Editing a nanobody against serine/threonine/tyrosine-interacting protein

The target is the tyrosine-protein phosphatase domain of human serine/threonine/tyrosine-interacting protein: EMQEILPGLFLGPYSSAMKSKLPVLQKHGITHIICIRQNIEANFIKPNFQQLFRYLVLDIADNPVENIIRFFPMTKEFIDGSLQMGGKVLVHGNAGISRSAAFVIAYIMETFGMKYRDAFAYVQERRFCINPNAGFVHQLQEYEAIYLA

The starting binder is a nanobody: QLQLVESGGGLVQAGGSMRLSCAASGSISDFFAGWHRQAPGKQRELVAAILGSVTSYDDSVKGRFTISRDNTKNTVYLQMNSLKVEDTAVYYCARLALQGGRLKRYWGQGTQVTVSS

A model of the two together, with the target as the first chain:
Amino acid sequence: EMQEILPGLFLGPYSSAMKSKLPVLQKHGITHIICIRQNIEANFIKPNFQQLFRYLVLDIADNPVENIIRFFPMTKEFIDGSLQMGGKVLVHGNAGISRSAAFVIAYIMETFGMKYRDAFAYVQERRFCINPNAGFVHQLQEYEAIYLA
Amino acid sequence: QLQLVESGGGLVQAGGSMRLSCAASGSISDFFAGWHRQAPGKQRELVAAILGSVTSYDDSVKGRFTISRDNTKNTVYLQMNSLKVEDTAVYYCARLALQGGRLKRYWGQGTQVTVSS
């Protein structure tokens, strides 16, 4: 199940973006999807609605050594662009716990000038299962210095 | 269009208290509010923010400043206690809301806070 984290920004698992969920996605008004998966997961996690929604597909492992900071400007621009024109965005990975959570947390950190701890608390209130891996947490904390300066 | 009207600034002695207010001129469905400050020759910095039920503070003001919201008056406050000379700055209110289905950031005009020793 996906949760609305900000007006128009949703965080959820791949199961919310499967073909059978098109009616639910349309009911919520989803127009954009960020699909975070490894290429080896491509047979299981698919951008099912490329004809209907705008997709950003990222090749990212749920692995502490994966560099995620380099993608944050791209996902910030994608989400901002959608929300500013009245669209709505779903950010998903596999279970909606680590990869996709990290990117939603980063978006909130930069957009509102919040530190990782506070942004995490805000997102967890709305999707309590989030638990970015330790490497992602470290990188999110490093990211504070980049946008707060 | 929609305007943020700040009030409550002025001159105060070190150790004193002051409350800033940021009222919206019309109906606003905002989910973020923040207070920023800009001292002479420095960049504007966020000092306090409220997003939903979560509050966040810069380390330099933590424990001394409190951000709060009164939704019935469409107003955001910054309570400033134990003021220091280094808190002297122009304070700006920022709020982020959906307007016509679009995400939009609003700024107030700024209010001067001067802390004398």

The site combines hydrophobic target residues (L6, P7, L83, F112, M114) with a helical stretch bearing D118, Y122 and E125. All three nanobody CDR loops reach it. Numbering is sequential along each chain, with no antibody scheme applied.

The structures, and whether each change helps or harms binding, are computed predictions that no measurement has checked. Each mutant is made from the best design so far, the incumbent, and compared with it.

1. F32Y and R105K alter a CDR1 ring resting on target F112 and a CDR3 arginine hydrogen-bonded to the backbone of target T111. The mutant scores level with the incumbent, which stays. Y32 still meets F112, while K105 loses the bond, suggesting that it contributes little.

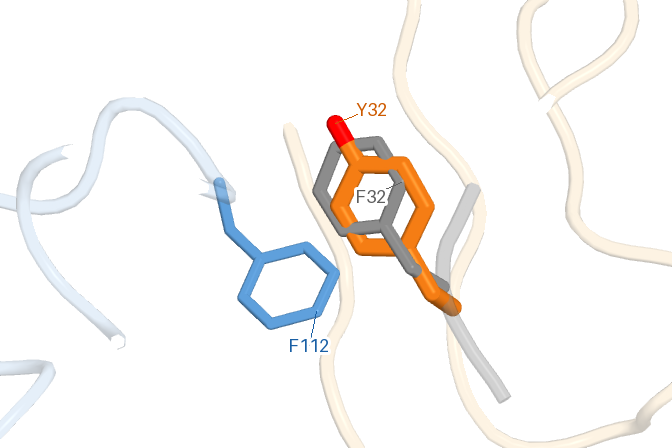
F32Y beside target F112, with the old side chain gray, the new one orange and the target blue. Dashes in these pictures mark polar contacts in a single prediction; the discussion ignores those that don't recur across predictions.

2. V54T changes a CDR2 valine lying against target M114, D118 and Y122, and L103Q a CDR3 leucine on target L83. The result is a tie, and neither is kept. T54 has the same neighbours as valine. Q103 hydrogen-bonds to the target backbone at P7 and L83, but binder S53 and R105 lose their hydrogen bonds, perhaps cancelling the gain.

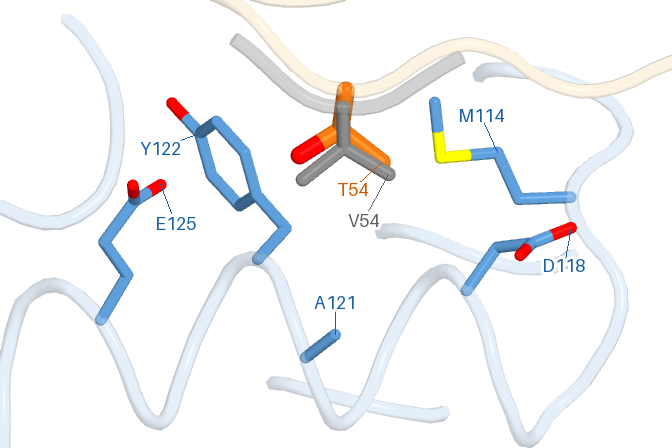
V54T among target M114, D118, Y122 and E125.

3. G101S adds a side chain to a CDR3 glycine that grazes target L83 and G86. It scores below the incumbent. Serine gains no contact, and binder S56 and R102 lose some packing. Glycine may permit a loop shape that serine adopts less easily.

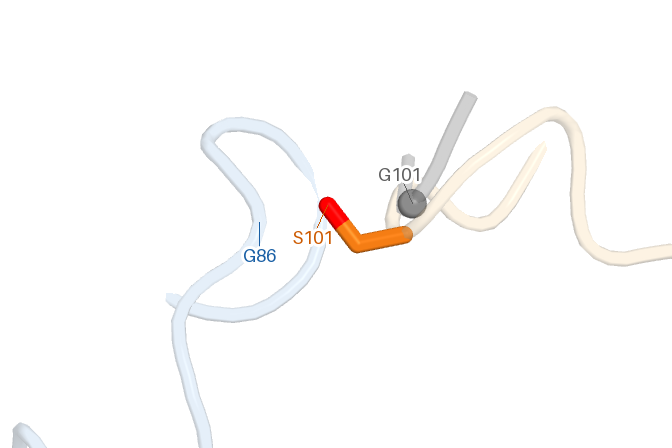
G101S near target G86.

4. F32G removes the binder ring that rests on target F112. The mutant scores about the same and is set aside. Glycine hardly reaches F112, so the ring appears dispensable in this pose.

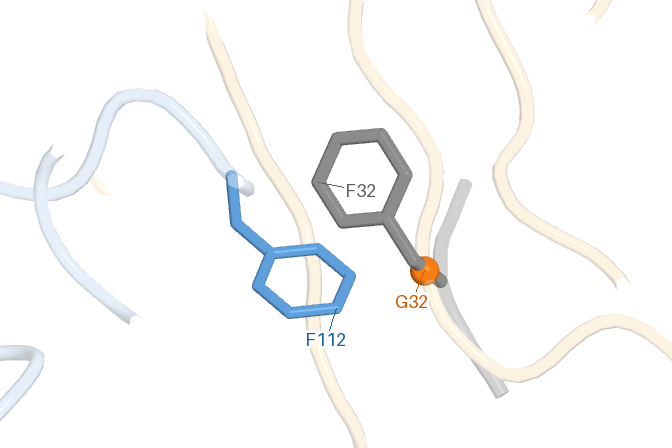
F32G beside target F112.

5. V54L enlarges the valine on target M114, D118 and Y122, while S56R replaces a serine hydrogen-bonded to D118. Together they score far below the incumbent. The nanobody can no longer be placed reliably. Although arginine could pair with aspartate, two larger side chains may crowd this face of CDR2.

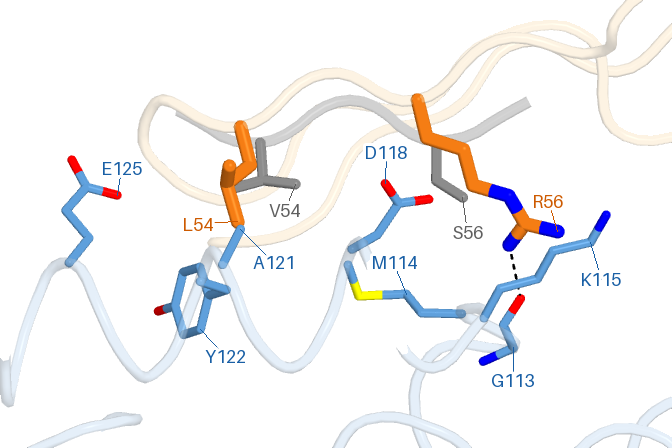
V54L and S56R with target M114, K115, D118 and Y122.

6. F32L replaces the ring on target F112, and L103Y the leucine on target L83. This mutant scores far below the incumbent. L32 stays on F112, while Y103 moves to target Y107, T111 and F112. Binder L46 loses target G113, and binder D59 its salt bridge to target K115, so the new CDR3 arrangement may come at the framework's expense.

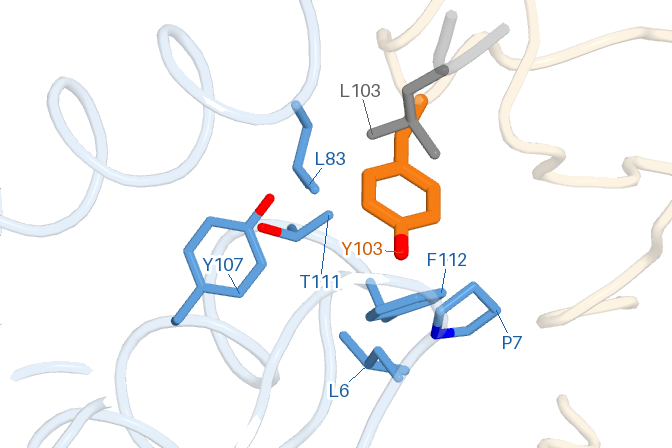
L103Y with target L83, Y107, T111 and F112, the old binder laid onto the new pose.

7. L51Y alters a CDR2 leucine nestled among target F112, M114 and Y122, and L96V shortens a CDR3 leucine on F112. The pair scores far below the incumbent, with no dependable pose. Tyrosine may be too bulky or valine too short, and the two cannot be separated here.

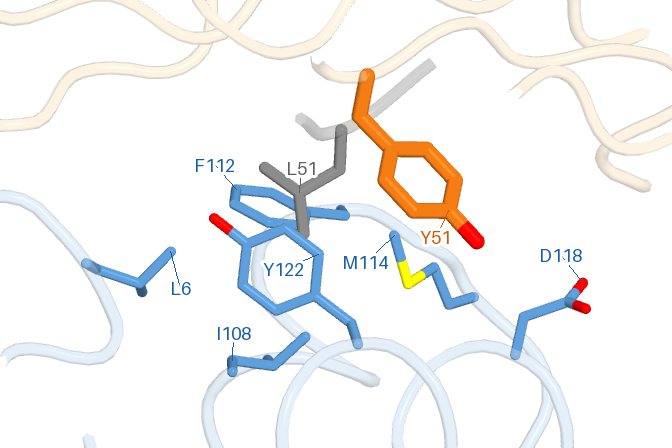
L51Y among target F112, M114 and Y122.

8. L51T puts a smaller, polar residue in that same hydrophobic niche, while G52Y replaces a glycine that skims target Y122 and R126. The mutant scores far below the incumbent. No trustworthy complex emerges, leaving lost packing at binder position 51 and crowding at 52 as possibilities only.

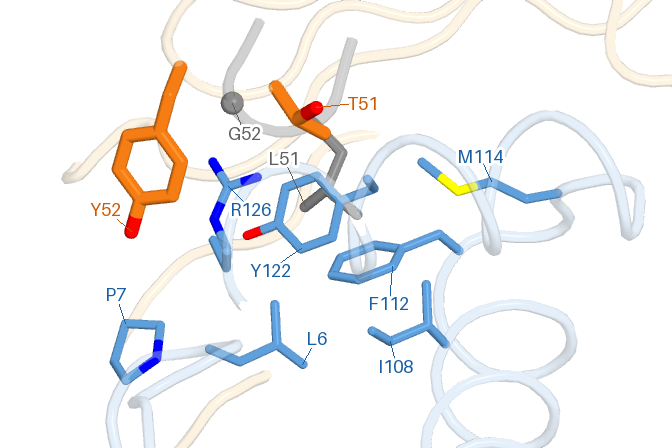
L51T and G52Y with target F112, M114, Y122 and R126.

9. L96M exchanges the CDR3 leucine on target F112 for methionine. It scores above the incumbent and is carried forward. M96 holds F112 and also reaches target T111, probably because a longer, unbranched hydrophobic chain follows this surface more closely.

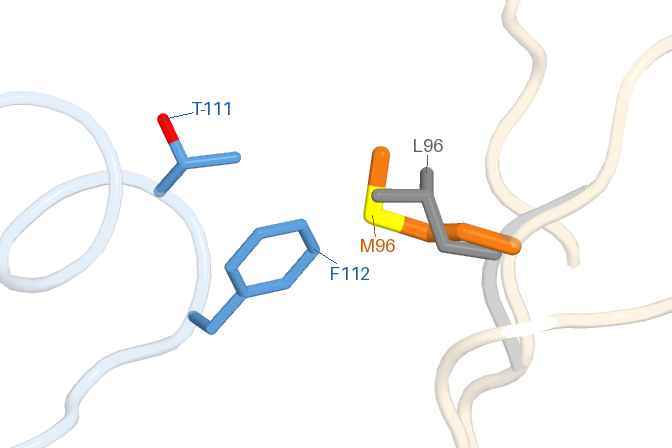
L96M beside target T111 and F112.

10. L103Y replaces a leucine that now meets target L83 through both packing and a backbone hydrogen bond, and R105K the arginine bonded to target T111. The mutant scores on a par with the incumbent and is not kept. Y103 lies against target P7 and L83 and bonds to the P7 backbone. Binder K105 and M96 both let go of T111, which may offset this.

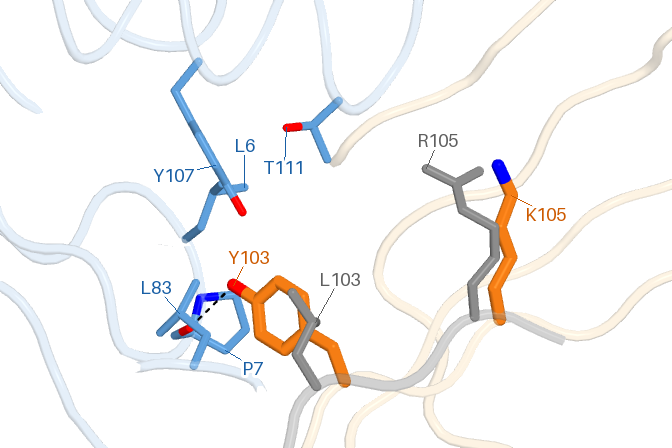
L103Y and R105K with target P7, L83 and T111.

11. R102F and R105Y make aromatics of two arginines, the first lying along target Q84 and M85, the second bonded to target T111. They score below the incumbent. F102 adds target G86, but Y105 only brushes T111, binder M96 loses T111, and binder L103 loses its backbone bond. These losses plausibly outweigh the extra packing.

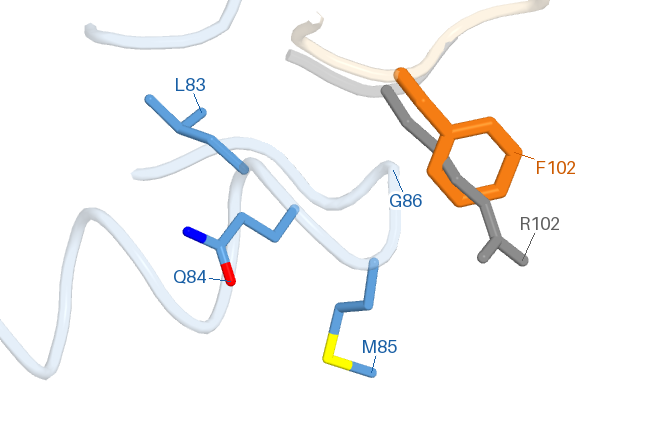
R102F beside target Q84, M85 and G86.

12. L98V trims a CDR3 leucine on target P7, and L103Y replaces the leucine on target L83. Scoring slightly above the incumbent, this mutant takes over with both edits. V98 retains P7, while Y103 touches P7 and L83 and bonds to the P7 backbone, though binder M96 loses target T111. A ring with a hydrogen-bond donor may suit this spot, but neither edit is tested alone.

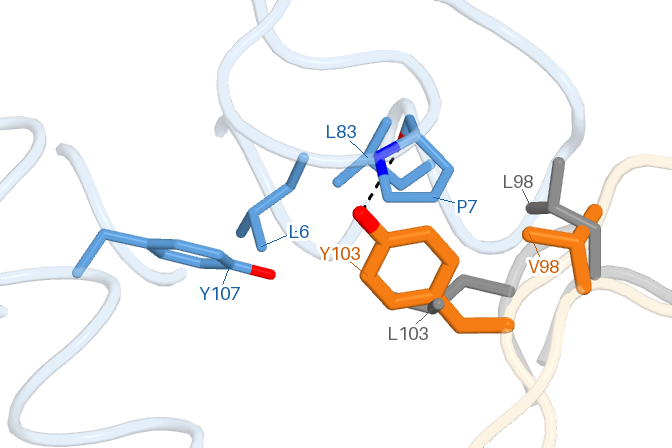
L103Y and L98V with target P7 and L83.

13. S29T changes a CDR1 serine with no lasting target contact, and R105K the arginine bonded to target T111. The score is essentially unchanged, so the incumbent stays. Neither new residue engages the target steadily, again suggesting that the arginine's bond is expendable.

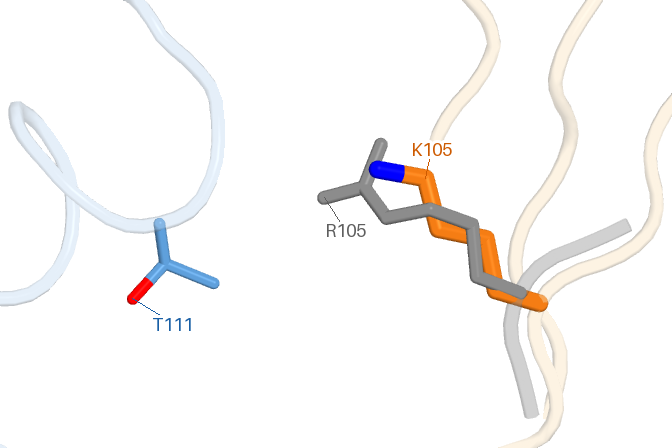
R105K near target T111.

14. S53G removes a CDR2 hydroxyl bonded to target E125, and Y103R replaces the ring on target P7 and L83. The mutant ties with the incumbent and is dropped. G53 loses contact, while R103 stays on L83, forms a salt bridge with target D80 and bonds to target Y107. The new polar links may merely repay those given up.

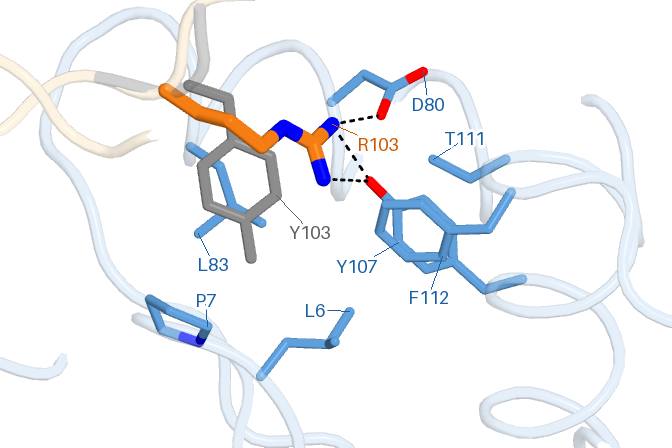
Y103R among target P7, D80, L83 and Y107.

15. V54T introduces a hydroxyl where valine meets target M114, D118 and Y122, and Y103W enlarges the ring on target P7 and L83. The mutant scores above the incumbent, and both edits are kept. The pose shifts. T54 rests on Y122 and hydrogen-bonds to target E125 and R126, while W103 spans target P7, T111 and F112 and bonds to Y107. Binder F31 gains target Y122, and binder F32 gains target M114. The hydroxyl seems suited to the charged helix face, and the broad indole to the hydrophobic patch.

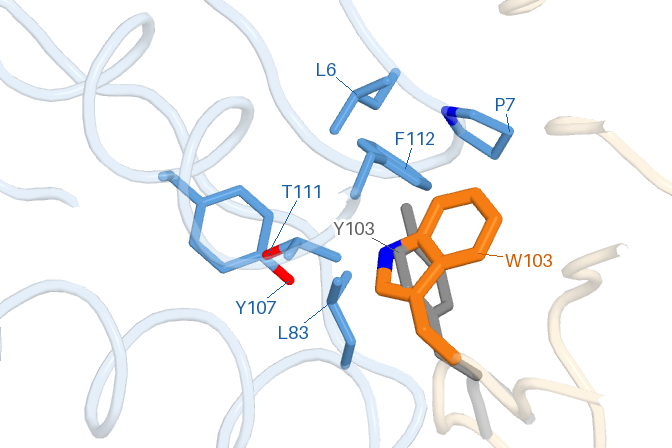
Y103W with target P7, Y107, T111 and F112, the old binder laid onto the new pose.

16. G101L replaces a glycine whose backbone now bonds to that of target Q84, and W103L removes the indole from target P7, Y107, T111 and F112. The result scores far below the incumbent. The pose shifts, L103 returns to target L83, the Q84 bond disappears, and binder T54 loses its bond to target E125. Either edit could be responsible, but changes in CDR3 appear to be felt as far away as CDR2.

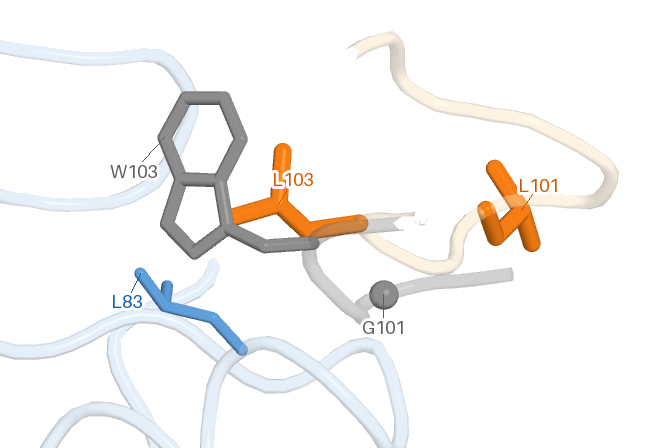
W103L and G101L near target L83, the old binder laid onto the new pose.

17. G100D adds a charge at a glycine that scarcely meets target Q84, and R105K replaces the arginine bonded to target T111. The mutant scores about even and is not adopted. D100 remains peripheral, K105 disengages, and binder W103 loses target P7. Both edited positions seem to tolerate these changes.

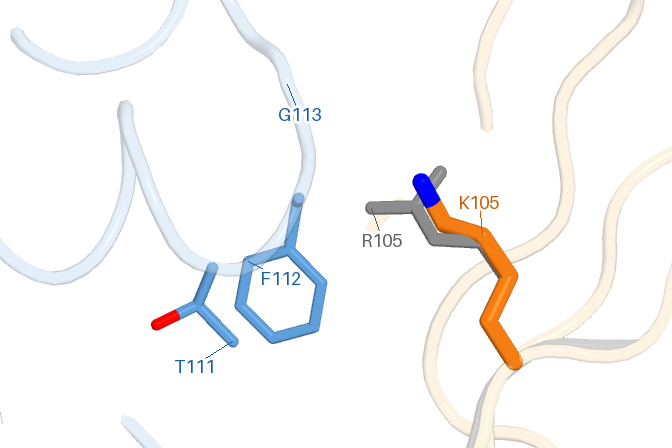
R105K near target T111, F112 and G113.

18. F32L and L51Y alter two residues that share target F112 and M114, with L51 also touching target Y122. They score far below the incumbent, and the binding geometry becomes uncertain. Mutant 7 also carries L51Y and behaves alike, which casts suspicion on the tyrosine without isolating it.

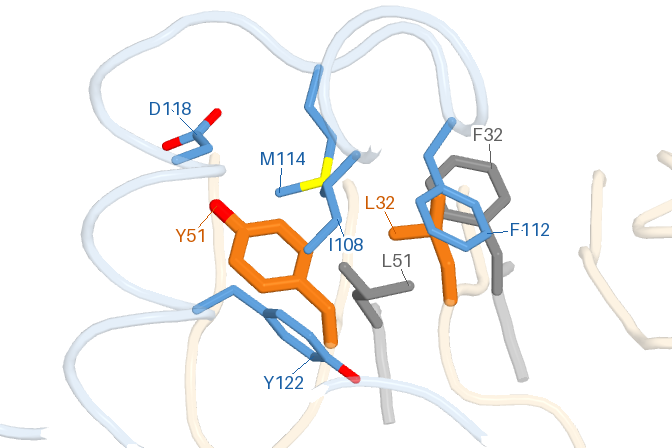
L51Y and F32L with target F112, M114 and Y122.

19. T54V swaps the hydroxyl bonded to target E125 and R126 for a methyl group. This single edit scores far below the incumbent. V54 settles on target D118, A121 and Y122 without those bonds, and binder F31 and F32 lose their recently gained contacts. Since the two side chains are similar in size, the hydroxyl probably holds the shifted pose. Mutant 2 shows no net gain with T54, so its value may depend on partners such as binder W103.

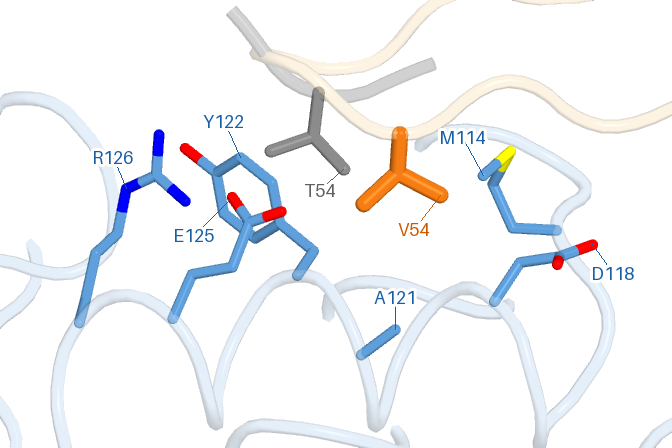
T54V among target D118, A121, Y122, E125 and R126.

The best design is mutant 15, which carries V54T, L96M, L98V and L103W relative to the start. It scores far above the starting nanobody, and its interface is predicted with confidence.

Its sequence is: QLQLVESGGGLVQAGGSMRLSCAASGSISDFFAGWHRQAPGKQRELVAAILGSTTSYDDSVKGRFTISRDNTKNTVYLQMNSLKVEDTAVYYCARMAVQGGRWKRYWGQGTQVTVSS

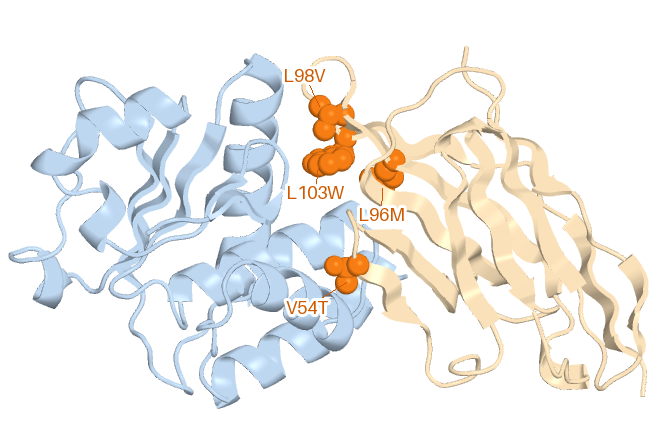
The final complex, with the target pale blue, the binder pale orange and side chains that differ from the start as orange spheres.

Against this target, the predictions favor hydrophobic cover over target P7, F112, M114 and Y122, with hydrogen bonds on either side. At binder position 54 they favor threonine, provided the pose brings its hydroxyl to target E125 and R126. At 96 they favor a flexible methionine over target T111 and F112. Single edits support both choices. At 103 they favor tryptophan, a broad ring that also bonds to target Y107, although that evidence comes from paired edits. Binder F31, F32 and L51 complete the hydrophobic cover.

The predictions also favor leaving binder L51 and G101 alone, since every mutant that changes either scores lower. Combinations to avoid are added bulk at binder 54 and 56, aromatics at 102 and 105, and F32L with tyrosine at 51 or 103. The tested changes at binder 29 and 100, and lysine at 105, appear tolerated but bring no predicted gain in binding.